# Fitting a nanobody to a plasmid stabilization protein

How does a binder cover a greasy patch that has charged and polar groups all around it? Nonpolar side chains gain from being buried together, while polar ones give up water and need partners in return. That problem is posed here by a plasmid stabilization system protein from Cyanophyceae, at a site formed mainly by helices and a strand.

The target sequence: MIYQVSITTLAFRDADNAYQWFRASNEQFANEWFKGLIEAIDTLQQLPSLCTLAPESKEFDREIRQLLYKKSKTNCYRIIFGIVESSVIIYRIRHTSQQYLSKEGFDI

The starting nanobody: QVQLQESGGGLVQPGGSLRLSCAASGTNSDEFFGGWYRQAPGKERELVASIIGKGIIYYAESVEGRFTISRDNVKNTLYLQMNSLKPEDTAMYYCRDRLSNSWGQGTQVTVSS

In silico complex, binder last:
Amino acid sequence: MIYQVSITTLAFRDADNAYQWFRASNEQFANEWFKGLIEAIDTLQQLPSLCTLAPESKEFDREIRQLLYKKSKTNCYRIIFGIVESSVIIYRIRHTSQQYLSKEGFDI
Amino acid sequence: QVQLQESGGGLVQPGGSLRLSCAASGTNSDEFFGGWYRQAPGKERELVASIIGKGIIYYAESVEGRFTISRDNVKNTLYLQMNSLKPEDTAMYYCRDRLSNSWGQGTQVTVSS
């Protein structure tokens, strides 16, 4: 089964903020980082339910899952998403060093 | 070298529809191709819709439900179907290939009675 993947405004802003931060010092790295992020998100078209539950999932009546996108030991992001019918919705994209979100950190 | 050419703009009445096209040359396919932006007079250019990767879709809140982005990988063409147009949609519309950081020349959309 192939899932349709969409990205929320908050997740898009998360990704763009990270991209701009990298771009300020190295445009080539920023572009490569963004391409890799997109490739990681693309994998969620298939078998997204195999990704582990995110710690934030305990705050919700629905399963919130995460996929790790690791570029290096210190460059690792959580792609935080949910599955609704045949769609994957990317809620947030956060560096692994960032604090876990409460319910108000999602726009669901 | 990537070259982008927008077309399909014009004058329409509120509630009308337009279909914008962006033909790309100099690229085979890319995971960053697929962003439509708009700029109204005196305002900053804003992202309207994006389709990237294998079909990751984003819409700005102001257009969600009214605009549909799509891509024809054979023609290497990006489309924006704009329905239920409002005067506030009036702007110059640009396509962008983020991977090459290329912009088209723009196509004017004017929504007025």

Every structure here is computed, and so is every verdict on whether binding rises, falls or holds. Numbering runs sequentially along each chain, without an antibody scheme. Mutations are always in the nanobody, and each variant is built on the best design so far.

## p.Gly53Ser and p.Ile56Glu

In CDR2, Gly53 grazes target Ile38 and Asp42, while Ile56 rests on target Val5, Ile7, Ile38 and Ile41. True or false: this variant would outperform the starting design?

False; it is predicted to bind far worse, and no reliable pose emerges. Burying a carboxylate among nonpolar side chains is probably costly, though the serine may contribute.

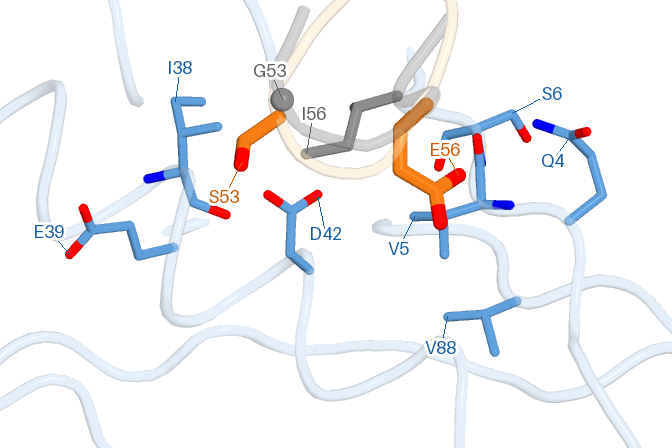
p.Ile56Glu and p.Gly53Ser overlaid on the earlier pose near target Val5, Ile38 and Asp42, with old side chains gray, new ones orange and target residues blue. Each close-up shows one of several predicted models, with close polar atoms joined by dashes; the text follows the consensus of the predictions, so the two can differ.

## p.Gly53Phe, p.Arg98His and p.Leu99Tyr

Gly53 sits at the edge of target Ile38 and Asp42. In CDR3, Arg98 forms a salt bridge with target Asp16, and Leu99 brushes target Asn31. Does this variant bind more or less avidly?

Far less avidly, by prediction, with no dependable placement. Histidine is shorter than arginine and mostly neutral, so it may lose the bridge, but either of the other new rings could also interfere.

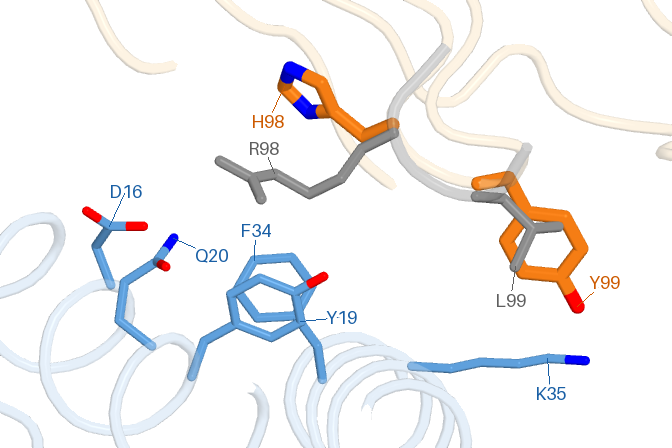
p.Arg98His and p.Leu99Tyr overlaid on the earlier pose near target Asp16, Tyr19 and Phe34.

## p.Glu31Asp, p.Lys54Glu and p.Tyr58Val

Glu31, in CDR1, lies against target Lys35, near the like charges of Glu39 and Asp42. Lys54 makes backbone hydrogen bonds to target Asp42 and Gln45, and Tyr58 covers target Ile7, Thr9 and Phe12. Is this a stronger or weaker candidate?

Much weaker, the modelling suggests, and its position is uncertain. An added acid beside Asp42 and the loss of a broad ring are both plausible causes.

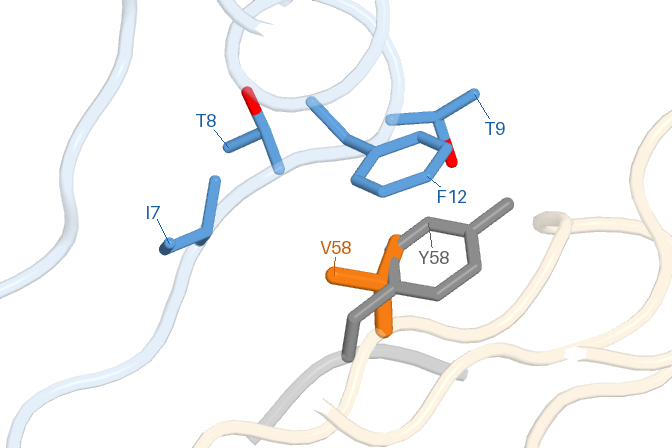
p.Tyr58Val with target Ile7, Thr8, Thr9 and Phe12.

## p.Tyr59Met and p.Arg98Tyr

Tyr59 only skims target Thr9, whereas Arg98 pairs with target Asp16. What is the likely effect?

A large predicted loss in binding, with no trustworthy pose. Tyrosine cannot supply a positive charge, which makes position 98 the likelier cause.

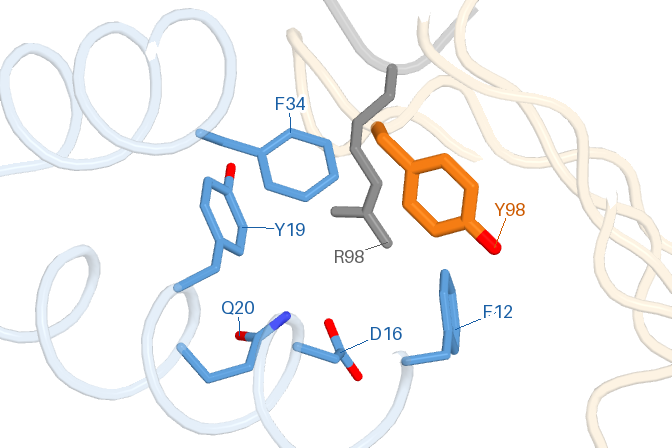
p.Arg98Tyr with target Phe12, Asp16 and Tyr19.

## p.Ile56Val

Ile56 nestles among target Val5, Ile7, Ile38 and Ile41. True or false: valine would do better here?

False; it is expected to underperform, and the complex is no longer modelled with confidence. Valine is just one carbon smaller, so this patch seems to need filling as well as nonpolar chemistry.

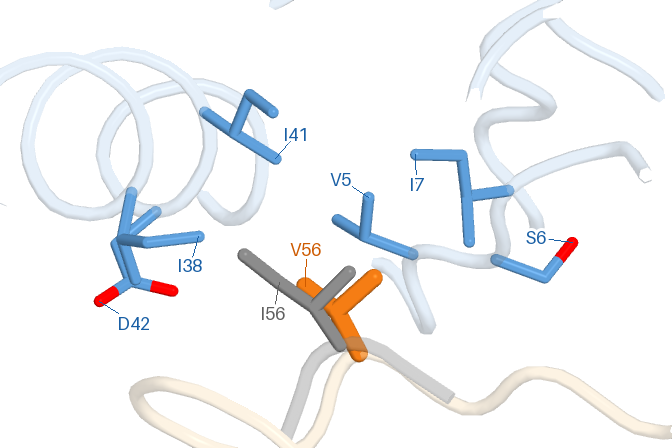
p.Ile56Val with target Val5, Ile7, Ile38 and Ile41.

## p.Glu31Gln, p.Lys54Arg and p.Tyr58Phe

Glu31 meets target Lys35, Lys54 leans on target Asp42, and Tyr58 spans target Ile7, Thr9 and Phe12. Would you expect more or less avid binding?

The computed answer is much less avid, without a credible pose. Each mutation looks conservative, and the contacts do not reveal which one matters.

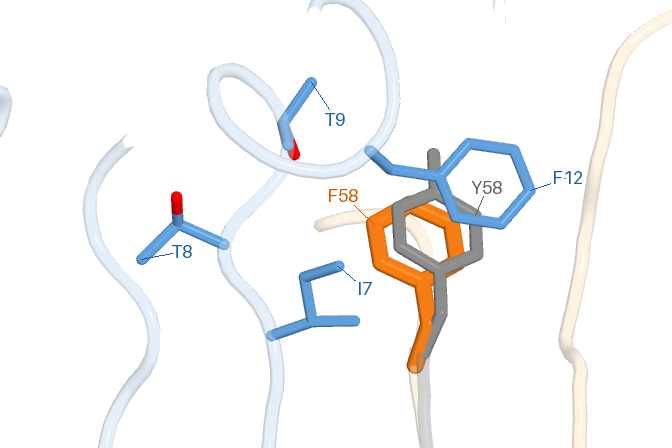
p.Tyr58Phe with target Ile7, Thr9 and Phe12.

## p.Ile52Phe, p.Lys54Gln and p.Ile57Val

Ile52 touches target Ile38, and Lys54 bonds through backbone to target Asp42 and Gln45. Ile57 pairs, backbone to backbone, with target Val5 and Ile7. Stronger candidate or weaker?

Neither; it is predicted to be about equivalent, and the starting design stays. Phe52 reaches target Phe12 and Phe34 as well as Ile38. Gln54 and Val57 keep the backbone bonds, and Val57 also meets target Ser6. Such bonds need no particular side chain, which may explain the tolerance, but the extra packing brings no net gain.

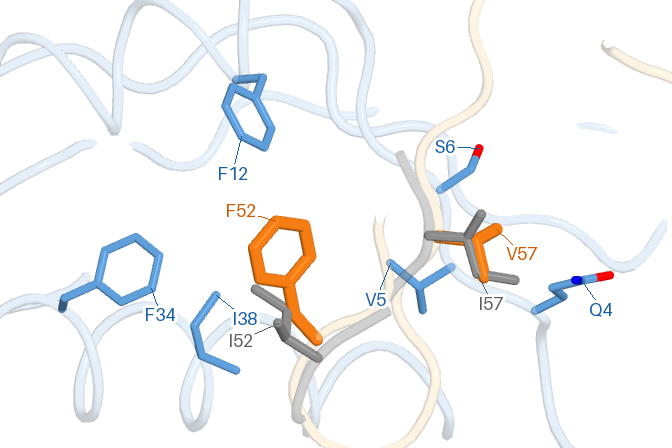
p.Ile57Val and p.Ile52Phe with target Val5, Ser6, Phe12, Phe34 and Ile38.

## p.Ile52Met

Ile52 has target Ile38 as its partner. What is methionine likely to do?

It gives a predicted gain in binding, and Met52 is carried forward. It contacts target Phe12, Phe34 and Ile38, probably because its flexible, unbranched chain reaches farther across the nonpolar face. Phe52 reached the same residues in a variant that only tied, so either fit differs or the accompanying mutations offset a benefit.

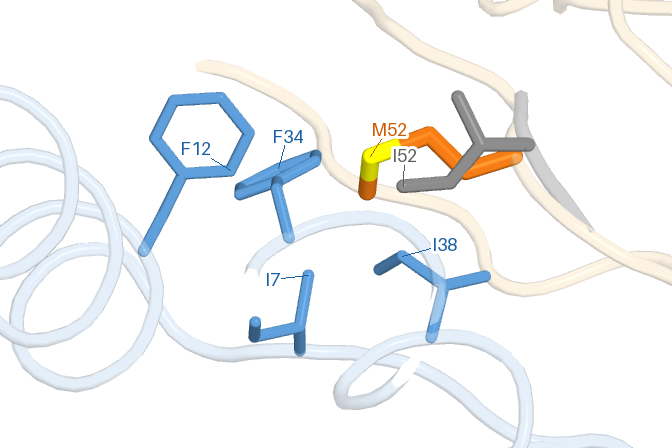
p.Ile52Met with target Phe12, Phe34 and Ile38.

## p.Arg98Leu

In the best design so far, Arg98 bridges to target Asp16 and lies against target Phe34. True or false: leucine would outperform it?

False; the prediction is far worse, with no settled pose. Leucine could offer nonpolar contact but nothing to Asp16. This single mutation suggests that arginine's charge, reach or both matter.

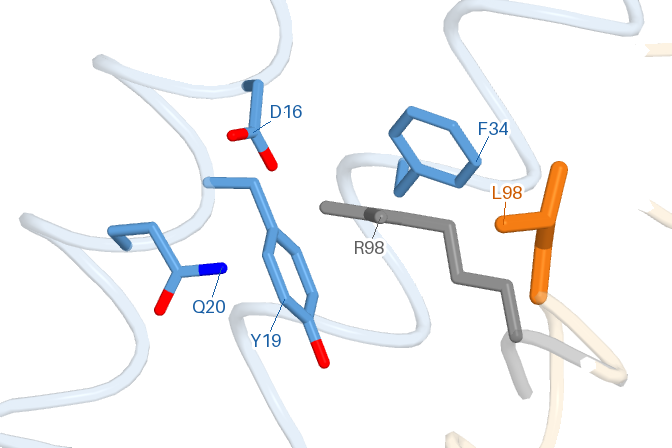
p.Arg98Leu with target Asp16, Tyr19 and Phe34.

## p.Arg98Tyr and p.Ser100Arg

Arg98 engages target Asp16 and Phe34, while Ser100 has no lasting contact. Does this variant bind more or less avidly?

Far less avidly in the model, which cannot place it reliably. An arginine two positions along apparently cannot stand in for the original.

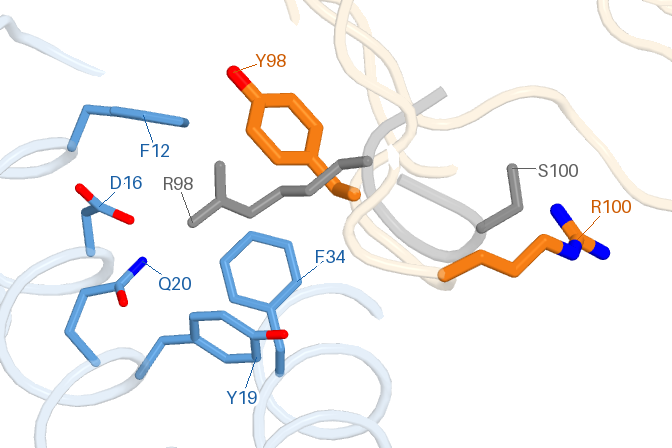
p.Arg98Tyr and p.Ser100Arg with target Asp16, Tyr19 and Phe34.

## p.Phe33Gln, p.Gly55Trp and p.Ile57His

Phe33 presses on target Phe34, Lys35 and Ile38. Gly55 grazes target Val5, and Ile57 pairs with the backbone of target Val5 and Ile7. Would this make a stronger or weaker candidate?

A much weaker one, as computed, with no convincing pose. Losing an aromatic contact or crowding CDR2 with tryptophan could each explain it, and histidine's share is unknown.

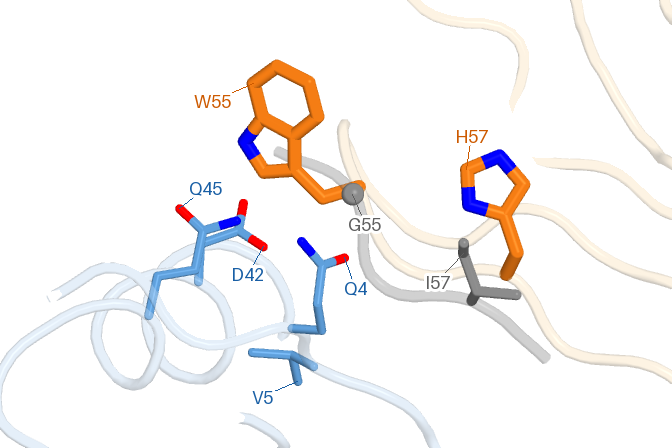
p.Gly55Trp and p.Ile57His with target Val5, Asp42 and Gln45.

## p.Tyr58Phe, p.Tyr59Asn and p.Arg98Tyr

Tyr58 covers target Ile7, Thr8, Thr9 and Phe12 and hydrogen-bonds to Thr9. Tyr59 skims that threonine, and Arg98 engages target Asp16 and Phe34. What effect is likely?

A predicted loss in binding. Phe58 keeps the packing without the hydrogen bond, Asn59 makes no steady contact, and Tyr98 merely brushes target Phe12 and Phe34. The bridge to Asp16 is gone, as is one between binder Glu31 and target Lys35. Nonpolar contact seemingly cannot make up for these polar links.

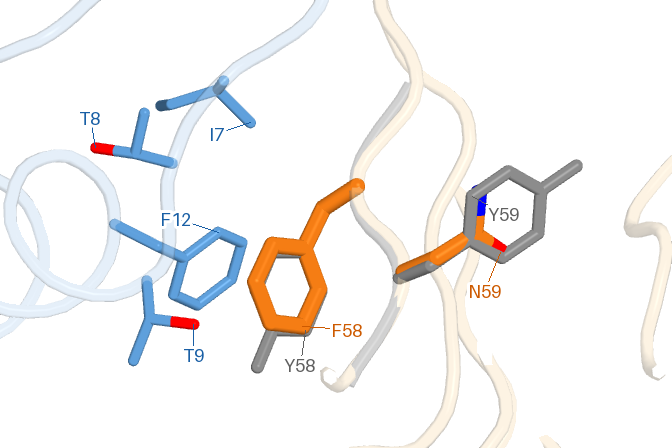
p.Tyr58Phe and p.Tyr59Asn with target Ile7, Thr8, Thr9 and Phe12.

## p.Ile56Phe

Ile56 sits among target Val5, Ile7, Ile38 and Ile41. True or false: an aromatic ring would outperform it?

False; binding is predicted to be far worse, and no firm pose is found. With valine also falling short, this space appears to select for size and shape.

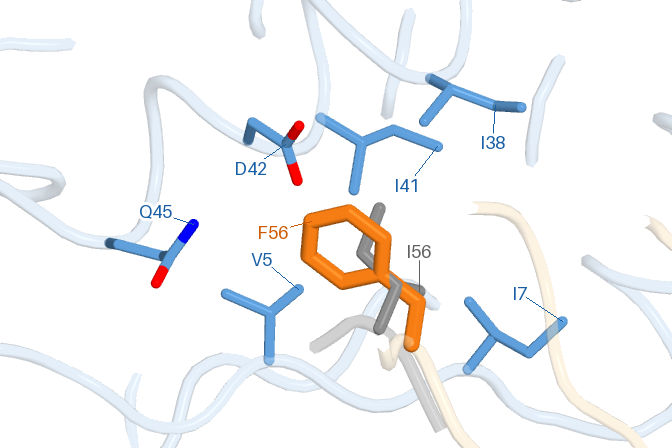
p.Ile56Phe with target Val5, Ile7, Ile38 and Ile41.

## p.Asn28Thr and p.Leu99Phe

Asn28, in CDR1, has no steady partner, and Leu99 rests on target Asn31. More avid or less?

More avid, by prediction, and both mutations are kept. Thr28 stays clear of the target, while Phe99 lies on Asn31, perhaps offering it a broader surface. Binder Glu31 trades its salt bridge with target Lys35 for packing on Lys35 and Ile38, close to the like charge of Glu39. Binder Phe33 leaves target Ile38, and Met52 leaves target Phe34. These mixed shifts do not clearly explain the gain, and neither mutation is tested alone.

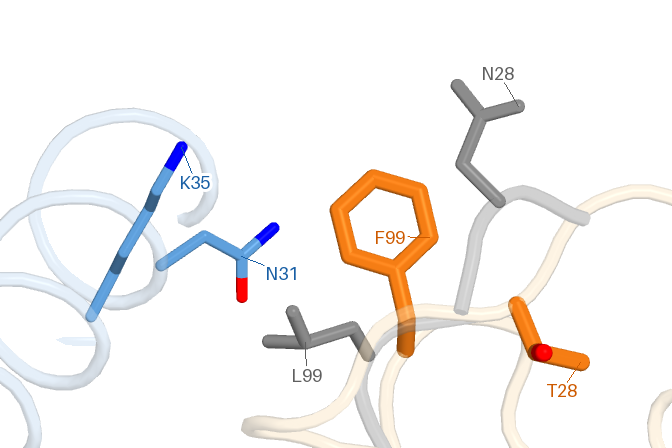
p.Leu99Phe and p.Asn28Thr with target Asn31 and Lys35.

## p.Gly34Ala, p.Lys54Arg and p.Gly55Ser

Binder Gly34 makes no steady contact. Lys54 has backbone bonds to target Asp42 and Gln45, and Gly55 brushes target Val5 and Asp42. Is this candidate stronger or weaker?

Much weaker, according to the prediction. Ala34 stays out of contact, Arg54 keeps only the bond to Asp42, and Ser55 bonds to Gln45. Binder Phe33 and Met52 gain packing, while Phe32 loses target Tyr19 and Asn31, and Glu31 loses target Ile38. Arg54 appears in an earlier poor variant too, so it is a suspect, though never isolated.

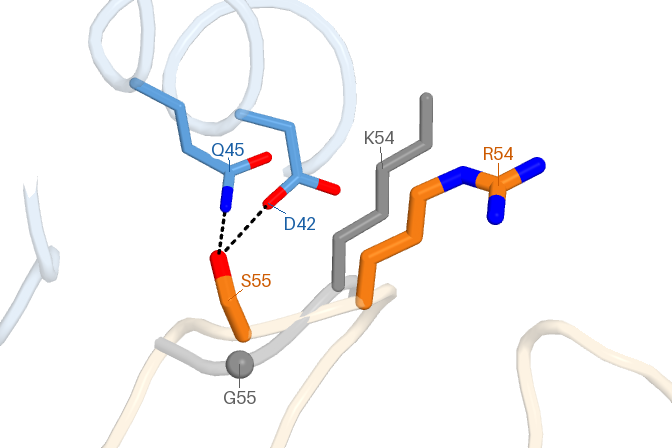
p.Lys54Arg and p.Gly55Ser with target Asp42 and Gln45.

## p.Gly34Ala and p.Ile57Phe

Binder Gly34 is out of steady contact, and Ile57 pairs with the backbone of target Val5 and Ile7. What is the likely result?

The model predicts a loss in binding. Phe57 preserves the pairing, and Ala34 gains no partner. Binder Phe99 picks up target Lys35, while Glu31 leaves target Lys35, Ile38 and Glu39. The cause is unclear, though a ring may suit this strand less well than a branched side chain.

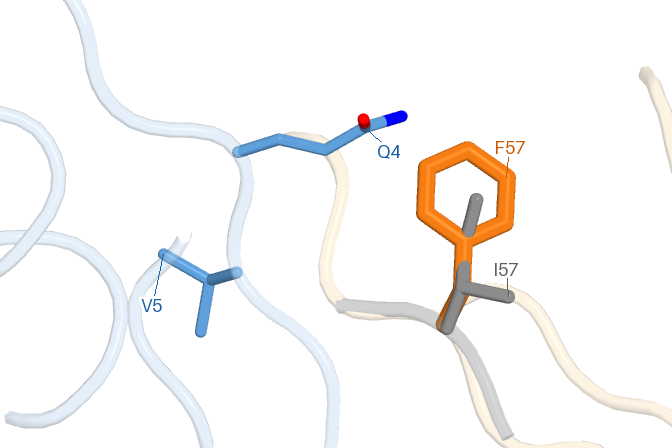
p.Ile57Phe with target Gln4 and Val5.

## p.Lys54Asn

Lys54 lies against target Asp42 and makes backbone bonds to it and Gln45. True or false: asparagine would do better?

False; it is computed to do far worse, with no reliable placement. Neutral glutamine was tolerated in an earlier combination, so charge alone is an unlikely explanation. Asparagine's shorter reach or different backbone preferences may be responsible.

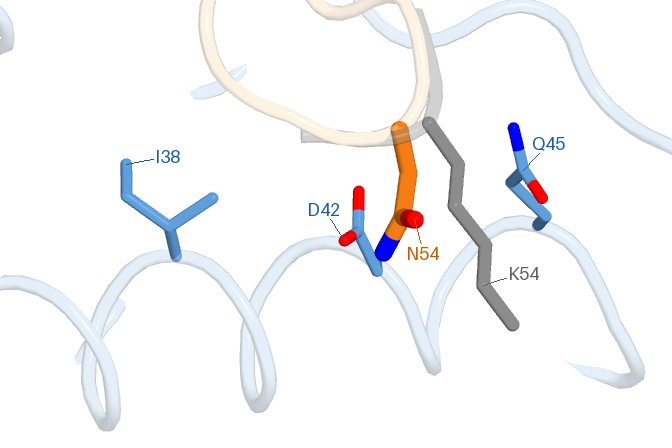
p.Lys54Asn overlaid on the earlier pose near target Ile38, Asp42 and Gln45.

## p.Glu31Leu, p.Gly34Ala and p.Gly55Ser

Glu31 lies on target Lys35 and Ile38, close to the acid Glu39. Binder Gly34 has no steady partner, and Gly55 grazes target Val5 and Asp42. Does this variant bind more or less avidly?

More avidly, the prediction says, and all three mutations are kept. Leu31 and Ala34 make no steady contact, and Ser55 hydrogen-bonds to target Gln45. Binder Phe32 moves from target Tyr19 and Asn31 to Lys35 and Ile38, Phe33 gains target Phe12, and Lys54 loses its backbone bond to Asp42.

Ala34 and Ser55 also occur in a much poorer variant, with Glu31 and Arg54, so context matters. Removing an acid near Glu39 may let CDR1 repack, but no mutation can take sole credit.

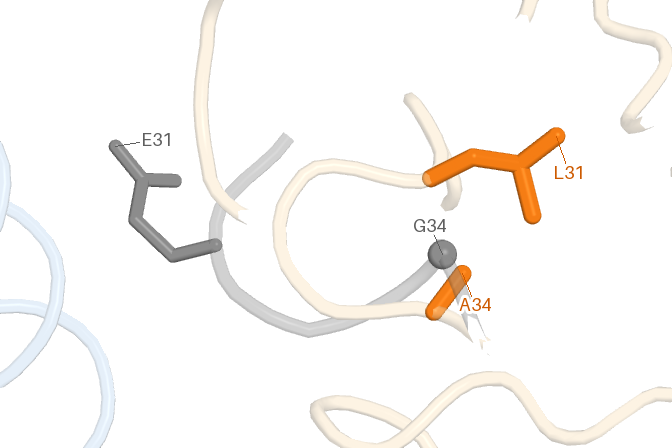
p.Glu31Leu and p.Gly34Ala, with the earlier binder overlaid on the variant's pose and no target residue close enough to draw.

## What this target wants

That last variant is the best overall, with a confidently modelled interface and far better predicted binding than the start. It carries p.Asn28Thr, p.Glu31Leu, p.Gly34Ala, p.Ile52Met, p.Gly55Ser and p.Leu99Phe.

The final nanobody: QVQLQESGGGLVQPGGSLRLSCAASGTTSDLFFAGWYRQAPGKERELVASIMGKSIIYYAESVEGRFTISRDNVKNTLYLQMNSLKPEDTAMYYCRDRFSNSWGQGTQVTVSS

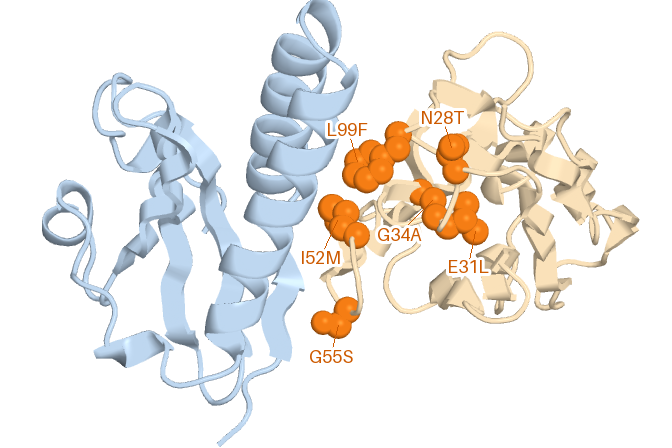
The final complex, with the target pale blue, the binder pale orange and side chains that differ from the start as orange spheres.

The predictions favor broad nonpolar cover over target Phe12, Phe34 and Ile38, shared by binder Phe32, Phe33 and a flexible Met52, with framework Leu47 and Ser50 also on Phe12. Binder Phe99 adds a ring against target Tyr19, Asn31, Phe34 and Lys35. Position 56 is best served by isoleucine, fitted against target Val5, Ile7 and Ile41.

Around that core, they favor well-placed polar partners. Binder Arg98 bridges to target Asp16 and bonds to Tyr19 and Gln20. Binder Tyr58 covers target Ile7 and Phe12 while bonding to Thr9, and a small Ser55 reaches target Gln45.

They disfavor replacing Arg98, making position 56 smaller, bulkier or charged, and putting asparagine at 54. More tentatively, since the evidence comes from combined mutations, they advise against arginine at 54, a ring at 57, and acids facing target Glu39 and Asp42.